# Side-chain chemistry at a nanobody interface with ComEA

A surface that mixes charged and aromatic residues poses a chemical problem: a binder must replace the water around the charges with suitable partners while fitting closely against the rings. The target here, a ComEA family DNA-binding protein from Gammaproteobacteria (possibly a single domain of it), presents such a surface. Its helices supply R58, Y59, A62 and Y63 and the acidic D70, E71 and E74, while K67, S68 and K76 lie in loops.

Target: MALSLLSGVMPGSASRVHAQDKTPPPAVAAVNINKADAATLASNLKGVGEARAQDIVRYREAYGPFKSVDEITEVKGIGMATLDENRARITLE

Starting nanobody: QVQLVESGGGLVQAGGSLRLSCAASGIILSDYGMAWYRQDPGKQRALVARILRSGTTIYDDSVKGRFTISRDNAKNTVHLQMNSLKPEDTAVYYCNARDGFLLAEYWGQGTQVTVSS

Predicted complex (target, then binder):
């Protein structure tokens, strides 16, 4: 008697649950460049020491939050190479 | 003394094009992030486009594919090519320069763009 697998427990079809599986982002620590303090920025961004991290904070305090990750290169001492190395580590929110 | 002077604004019919220019004196534009902002009546200035010192460009979603920011370092100018203009693009457009080192910010006096339907 091996037919005990017949119970399909599907809810009545009237309930639609929009469960979507999204691939989770890579397990890389992300840092919010609009909120993190200089110590956190320096700890989480490769090639960014304390002085450059303080320059990031000063820039956003003077001009308001970054509107694009690319804008971080407007900070003195942060170039395209540093940005490209850290893209997966940066969030704005 | 730093000056940014906009030109090229005016009246244009919807679907038309304008090219704004911003001439700078007292600074070397290649050392600055340059931008165009616009201000609708009764609203705050809003970013339209930015060109970074790296040459990377950033656009507000409402103008992507229609507007192009560029700079001519030899002439010390920045430009905004505005195509497929809509009545909603009617605003005063301001040139902006930002120094990422000294944190100095400069603004032009603005140029009116009016798009008639």
């Amino acid at each position: 008697m091996a037919l005990s697998l017949l119970s399909g427990v599907m809810p009545g079809s009237a309930s639609r649950v929009h469960a979507q599986d999204k691939t989770p982002p890579p397990a890389v620590a992300a840092v919010n460049i609009n909120k993190a303090d200089a110590a956190t920025l320096a700890s989480n961004l490769k090639g960014v020491g304390e002085a450059r991290a303080q320059d990031i904070v000063r820039y956003r305090e003077a001009y308001g939050p970054f509107k694009s990750v690319d804008e971080i290169t407007e900070v003195k001492g942060i170039g395209m190479a540093t940005l490209d190395e850290n893209r997966a580590r940066i969030t704005l929110e | 003394q730093v000056q940014l002077v906009e030109s090229g604004g005016g009246l244009v019919q919807a679907g038309g094009s304008l090219r704004l220019s911003c001439a700078a004196s007292g600074i070397i534009l290649s050392d600055y992030g340059m931008a165009w902002y616009r201000q609708d009546p009764g609203k705050q200035r809003a970013l339209v486009a930015r060109i970074l010192r790296s040459g990377t460009t950033i656009y507000d979603d409402s103008v992507k594919g229609r507007f192009t920011i560029s700079r001519d370092n030899a002439k010390n100018t920045v430009h905004l090519q505005m195509n497929s203009l809509k009545p909603e693009d009617t605003a005063v457009y301001y040139c902006n320069a930002r120094d990422g080192f000294l944190l100095a910010e400069y603004w032009g006096q603005g140029t009116q763009v009016t798009v008639s339907s």

Residues are numbered sequentially along each chain, not by an antibody convention. All structures are modelled, and all binding outcomes are predictions drawn from them rather than measurements. Each round makes swaps in the running best, which is replaced only when a variant improves on it.

## CDR3 along Y63 and K76

Following D99E+F101V in round 1, predicted binding to the target is reduced. Both CDR3 positions keep their contacts: the backbone at 99 hydrogen-bonds to target Y63, and valine lies against target K76 as phenylalanine did. The smaller side chain may cover less of the lysine, but the contacts do not explain the loss.

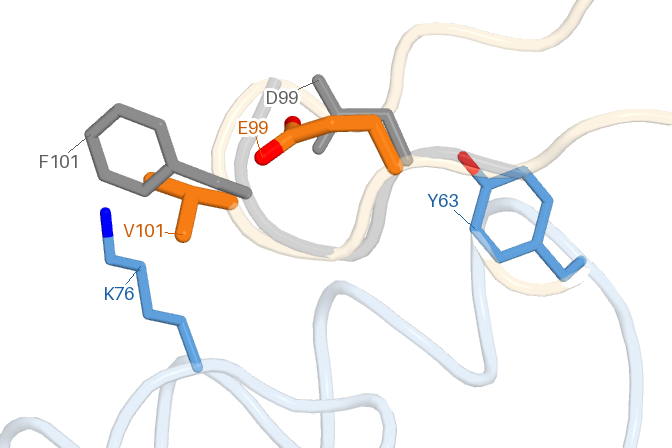
D99E+F101V beside target Y63 and K76, with old side chains in gray, new ones in orange and target residues in blue. These views use one predicted model apiece and draw its polar contacts as dashes; the text follows the consensus of the predictions, so the two can differ.

Round 2 evaluates F101E+A104L, which helps predicted binding and becomes the running best. Glutamate retains the contact with target K76 and adds a salt bridge, which phenylalanine cannot form. Position 104 keeps its backbone hydrogen bond to target Y63. Charge pairing is the plausible source of the gain, although the leucine may contribute.

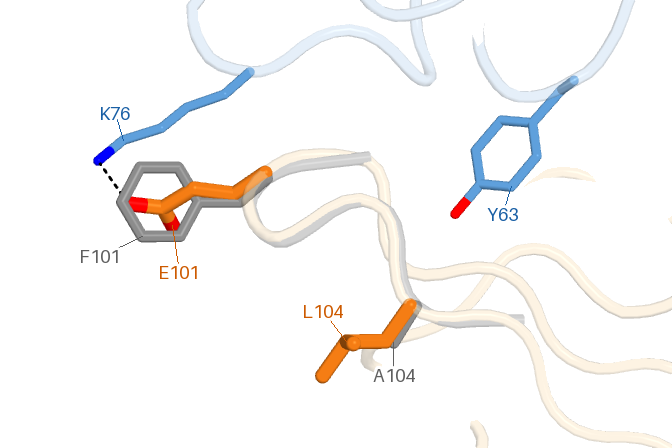
F101E+A104L beside target Y63 and K76.

With R98G+D99E in round 3, binding is expected to fall far below the running best. The variant has no reliably modelled position on the target. Binder R98 had rested against target Y63 and hydrogen-bonded to its backbone; glycine can replace neither side-chain interaction and may also loosen CDR3.

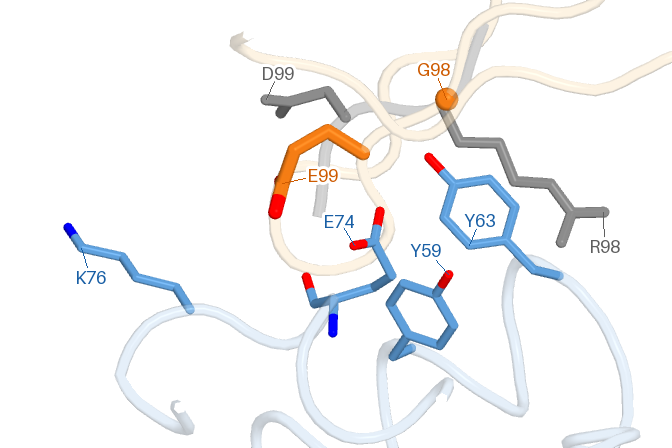
R98G+D99E laid onto the earlier design's pose, near target Y59, Y63, E74 and K76.

According to the prediction, G33N+D99N in round 4 makes the binder much worse at holding the target. Again no convincing complex emerges. The original residues used their backbones, G33 in CDR1 bonding to target E74 and D99 to target Y63. Asparagine may crowd the close approach at 33.

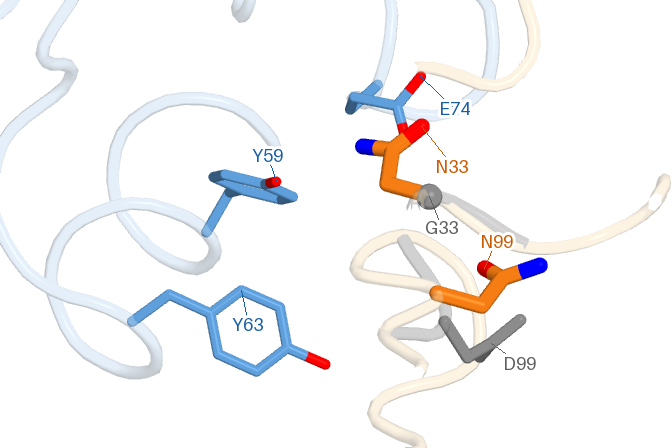
G33N+D99N laid onto the earlier design's pose, near target Y59, Y63 and E74.

## The helical face and the acidic patch

Per the model, R53Y+L103W in round 5 lowers affinity sharply. In CDR2, tyrosine preserves the hydrogen bonds to target T73 and E74 and reaches K76, but forfeits arginine's salt bridge with E74. In CDR3, tryptophan gains target D55 and loses A62, while binder S54 leaves target M80. Either the missing charge or the bulky indole could be responsible.

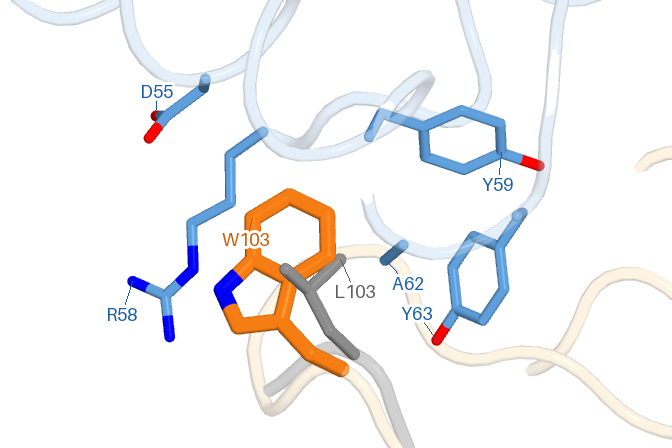
L103W beside target D55, R58, Y59, A62 and Y63.

After L103Y+L104E in round 6, predicted binding is essentially unaltered, and the running best stands. Tyrosine covers the same target residues as leucine: R58, Y59, A62 and Y63. Glutamate at 104 maintains the backbone bond to Y63, an interaction that needs no particular side chain. Binder R98 loses its hydrogen bond to the Y63 backbone at no evident net cost.

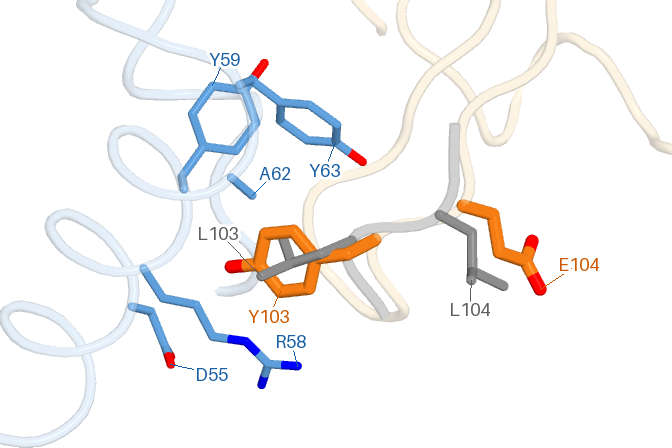
L103Y+L104E beside target D55, R58, Y59, A62 and Y63.

Round 7 tests R53Y+T56R, which badly hurts predicted binding. Where threonine only touched target D70, arginine forms a salt bridge and reaches M80, but it also approaches the like charge of target R87. Tyrosine at 53 loses the E74 salt bridge and the T73 hydrogen bond. Binder G33 also loses its bond to E74, and binder R50 its packing on E71. A new ion pair apparently cannot offset this disruption.

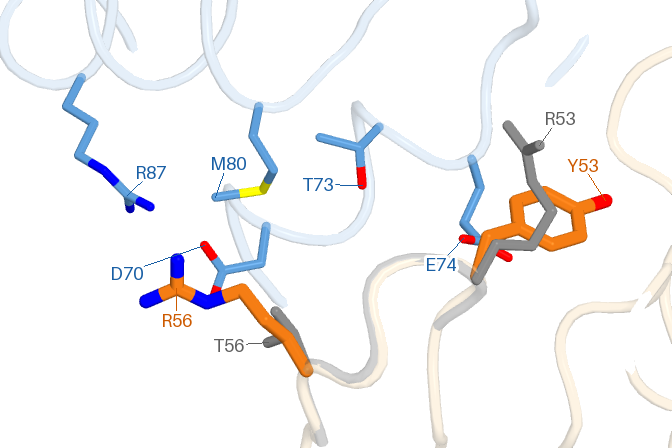
R53Y+T56R beside target D70, T73, E74, M80 and R87.

Once R50Y+R98H is introduced in round 8, binding is expected to decrease steeply. Tyrosine at 50 trades a salt bridge with target E71 for hydrogen bonds to E71 and Y59. Histidine at 98 still touches target Y63, but bonds to Y59 instead of the Y63 backbone. Removing two positive charges near an acidic surface probably outweighs the new polar contacts.

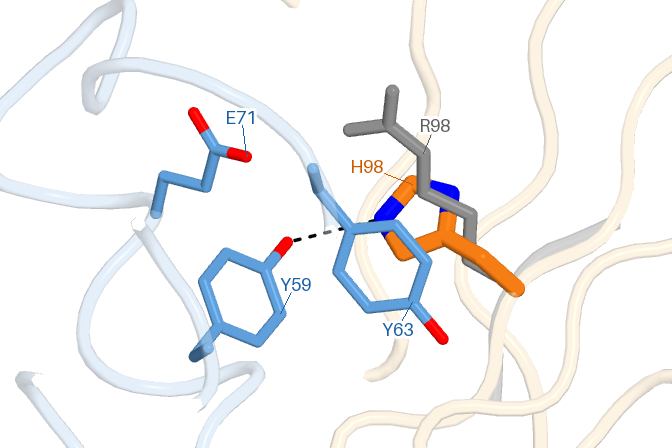
R98H beside target Y59, Y63 and E71.

## Around E74

In round 9, the prediction is that L29F+G33A makes the binder better at holding the target, and both swaps enter the running best. Alanine packs against target E74, where glycine offered a backbone hydrogen bond. Binder R98 gains a salt bridge to target E71, while binder R50 draws away from E71 and S54 from target M80. A methyl group may seat the interface more snugly. Neither residue at 29 has a lasting target contact, so any effect there is presumably indirect.

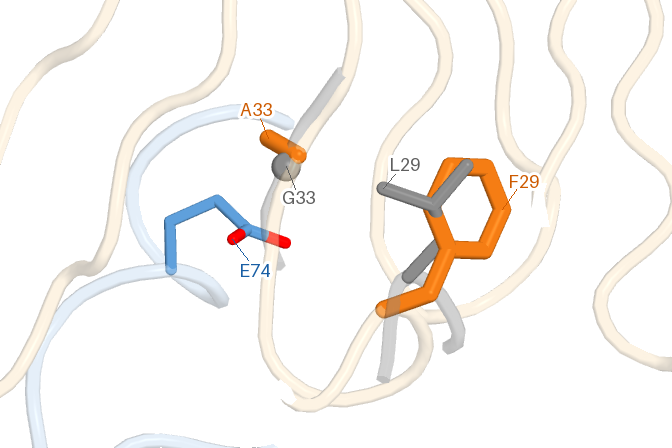
G33A+L29F, shown with target E74.

The model indicates that A33V+G100A in round 10 greatly lowers affinity. Valine remains against target E74. Binder G100 had only grazed target Y59, E74, V75 and K76, whereas alanine presses on Y59 and E74. Meanwhile, binder R53 loses its bond to target T73, and L103 loses target R58 and Y59. The added bulk seems to push neighboring contacts apart.

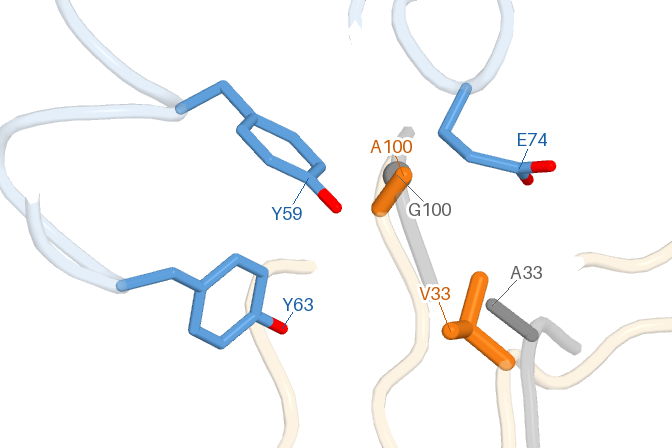
G100A+A33V beside target Y59, Y63 and E74.

Following R53N+E105D in round 11, predicted binding is strongly reduced. Short, neutral asparagine scarcely reaches target E74, giving up arginine's salt bridge and hydrogen bonds. Aspartate at 105 stays against target Y63 and adds a hydrogen bond, but binder R98 and D99 lose theirs to that residue, with R98 turning to target Y59. The loss at 53 is the likelier cause.

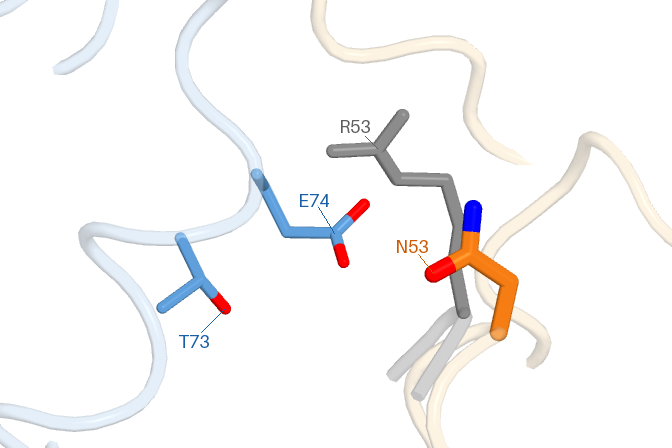
R53N beside target T73 and E74.

Round 12 examines R53H+I58N, which severely hurts predicted binding. No dependable binding geometry is found. Histidine is shorter than arginine and mostly uncharged, making it a poor prospective partner for target E74. Asparagine also removes the nonpolar side chain that lay against target S68 and E71.

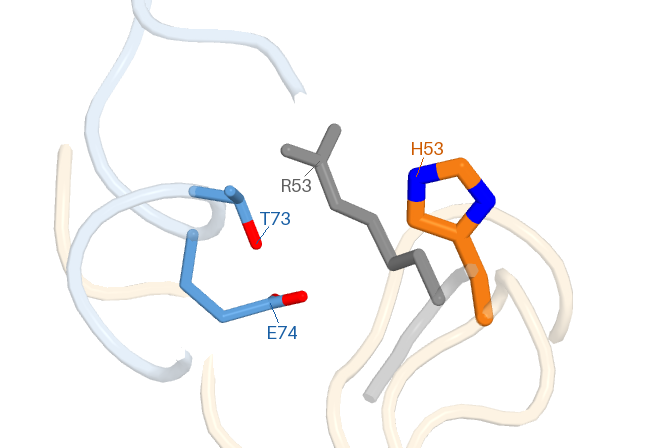
R53H laid onto the earlier design's pose, near target T73 and E74.

For R98N+G100N in round 13, binding is expected to drop well below the running best. The model cannot place this variant with confidence. Asparagine at 98 lacks the charge that paired with target E71, and at 100 it adds a side chain where space appears scarce.

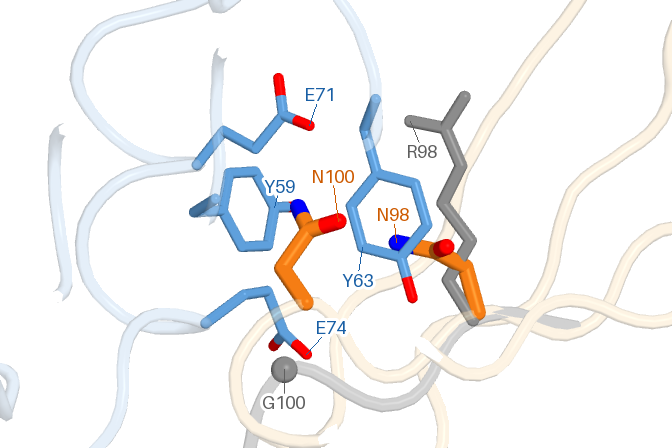
G100N+R98N laid onto the earlier design's pose, near target Y59, Y63, E71 and E74.

## CDR3 between Y59, Y63 and E71

According to the prediction, D99N+L103F in round 14 leaves the binder about as good at holding the target, so neither swap is kept. Phenylalanine covers leucine's patch of target R58, Y59, A62 and Y63. Positions 99 and 103 lose their backbone bonds to Y63, and binder R98 moves its hydrogen bond to Y59. The tolerance of D99N here points to G33N as the main problem in round 4.

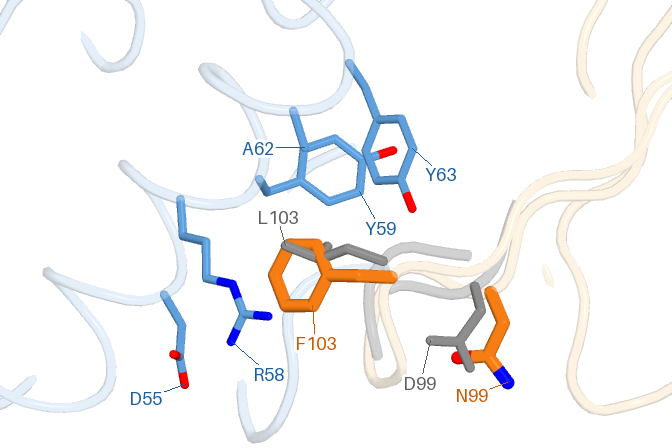
L103F+D99N beside target D55, R58, Y59, A62 and Y63.

Per the model, R50I+D99G in round 15 probably lowers affinity. Isoleucine, like the arginine it replaces, only brushes target E71, and glycine keeps the backbone bond to target Y63. Elsewhere, binder R98 loses its bond to Y63 and E101 comes off target K76. A more flexible CDR3 could account for this, as could the lost charge at 50.

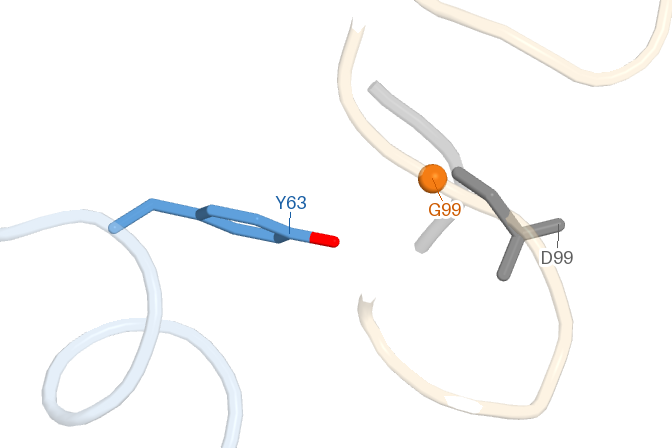
D99G beside target Y63.

With A33S+D99N in round 16, predicted binding is greatly reduced. The complex is too uncertain for contacts to be assigned. Because D99N was tolerated in round 14, suspicion falls on serine. Its hydroxyl may fit poorly where alanine's methyl met target E74, although the swaps could act jointly.

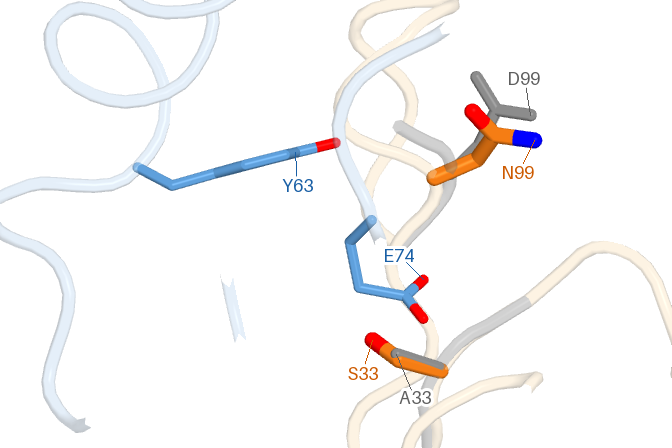
A33S+D99N laid onto the earlier design's pose, near target Y63 and E74.

Round 17 assesses R98K+E105L, which hurts predicted binding considerably. Lysine keeps the salt bridge to target E71 and the contact with Y63, but bonds to Y59 instead of the Y63 backbone. Leucine touches Y63 as glutamate did. A similar bond shift was harmless in round 14, so the contacts leave the drop unexplained; arginine's flat guanidinium group or the charge at 105 may matter.

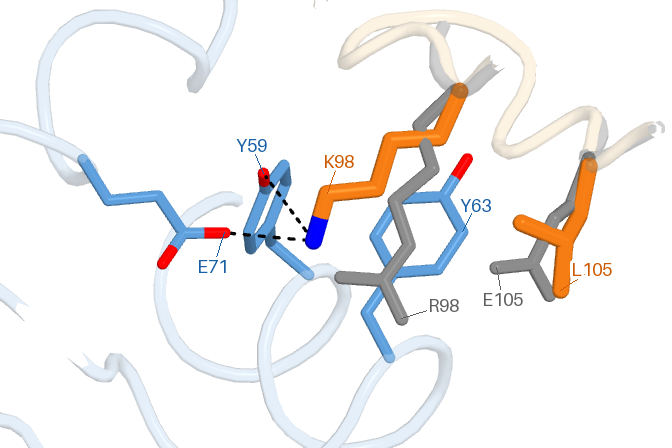
R98K+E105L beside target Y59, Y63 and E71.

Once D99S+G100Q is considered in round 18, binding is expected to decrease greatly. Serine preserves the backbone bond to target Y63, while glutamine lies against target E74 and K76, which glycine hardly touched. As in round 10, more contact at 100 accompanies a poorer prediction, suggesting that the loop needs glycine's small size or backbone freedom.

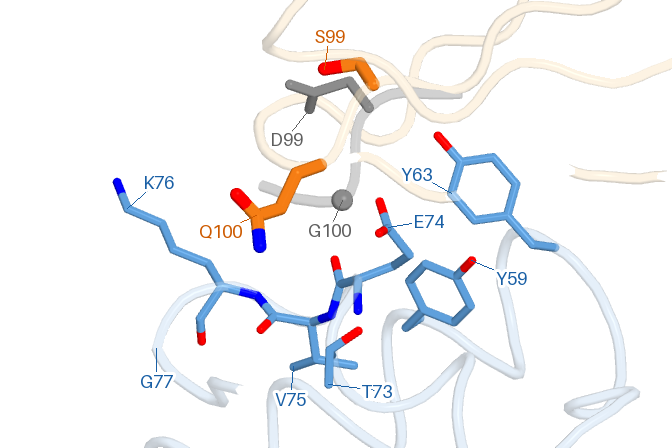
G100Q+D99S beside target Y59, Y63, T73, E74, V75, K76 and G77.

## The interface as a whole

The best design overall comes from round 9 and carries L29F+G33A+F101E+A104L. It is predicted to bind better than the starting nanobody, with a confidently modelled interface.

Final nanobody: QVQLVESGGGLVQAGGSLRLSCAASGIIFSDYAMAWYRQDPGKQRALVARILRSGTTIYDDSVKGRFTISRDNAKNTVHLQMNSLKPEDTAVYYCNARDGELLLEYWGQGTQVTVSS

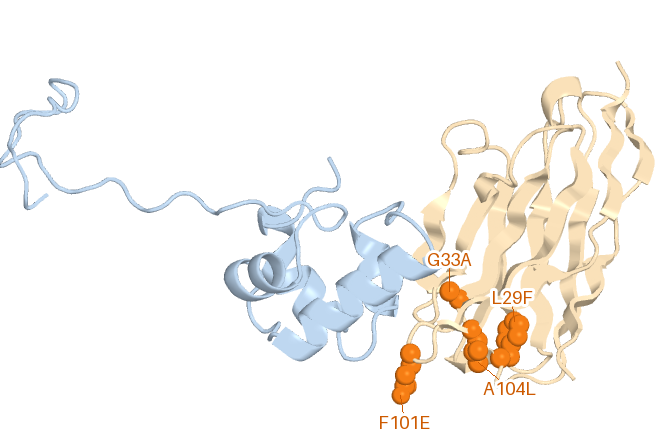
The final complex, with the target in pale blue, the binder in pale orange and side chains that differ from the start as orange spheres.

Because every round pairs two swaps, preferences at single positions remain inferences. The predictions favor arginines at binder positions 53 and 98, paired with target E74 and E71. Every variant replacing either fares much worse, even with lysine at 98. Around them, binder L52, T56 and I58 cover the acidic helix and neighboring S68, and framework L47 meets target K67.

The predictions also favor alanine at 33 and glycine at 100. At 103, leucine, phenylalanine or tyrosine suits the face formed by target R58, Y59, A62 and Y63. Positions 99 and 104 engage Y63 through their backbones and allow some variation, while E105 rests against it. Glutamate is favored at 101, next to target K76, although the final model shows packing there without the earlier salt bridge.

The changes to avoid, on these predictions, are replacing either central arginine, putting larger or polar residues at 33, and adding a side chain at 100. New contacts bring no predicted benefit when they come at the expense of the charge pairs and close fit around target E71 and E74.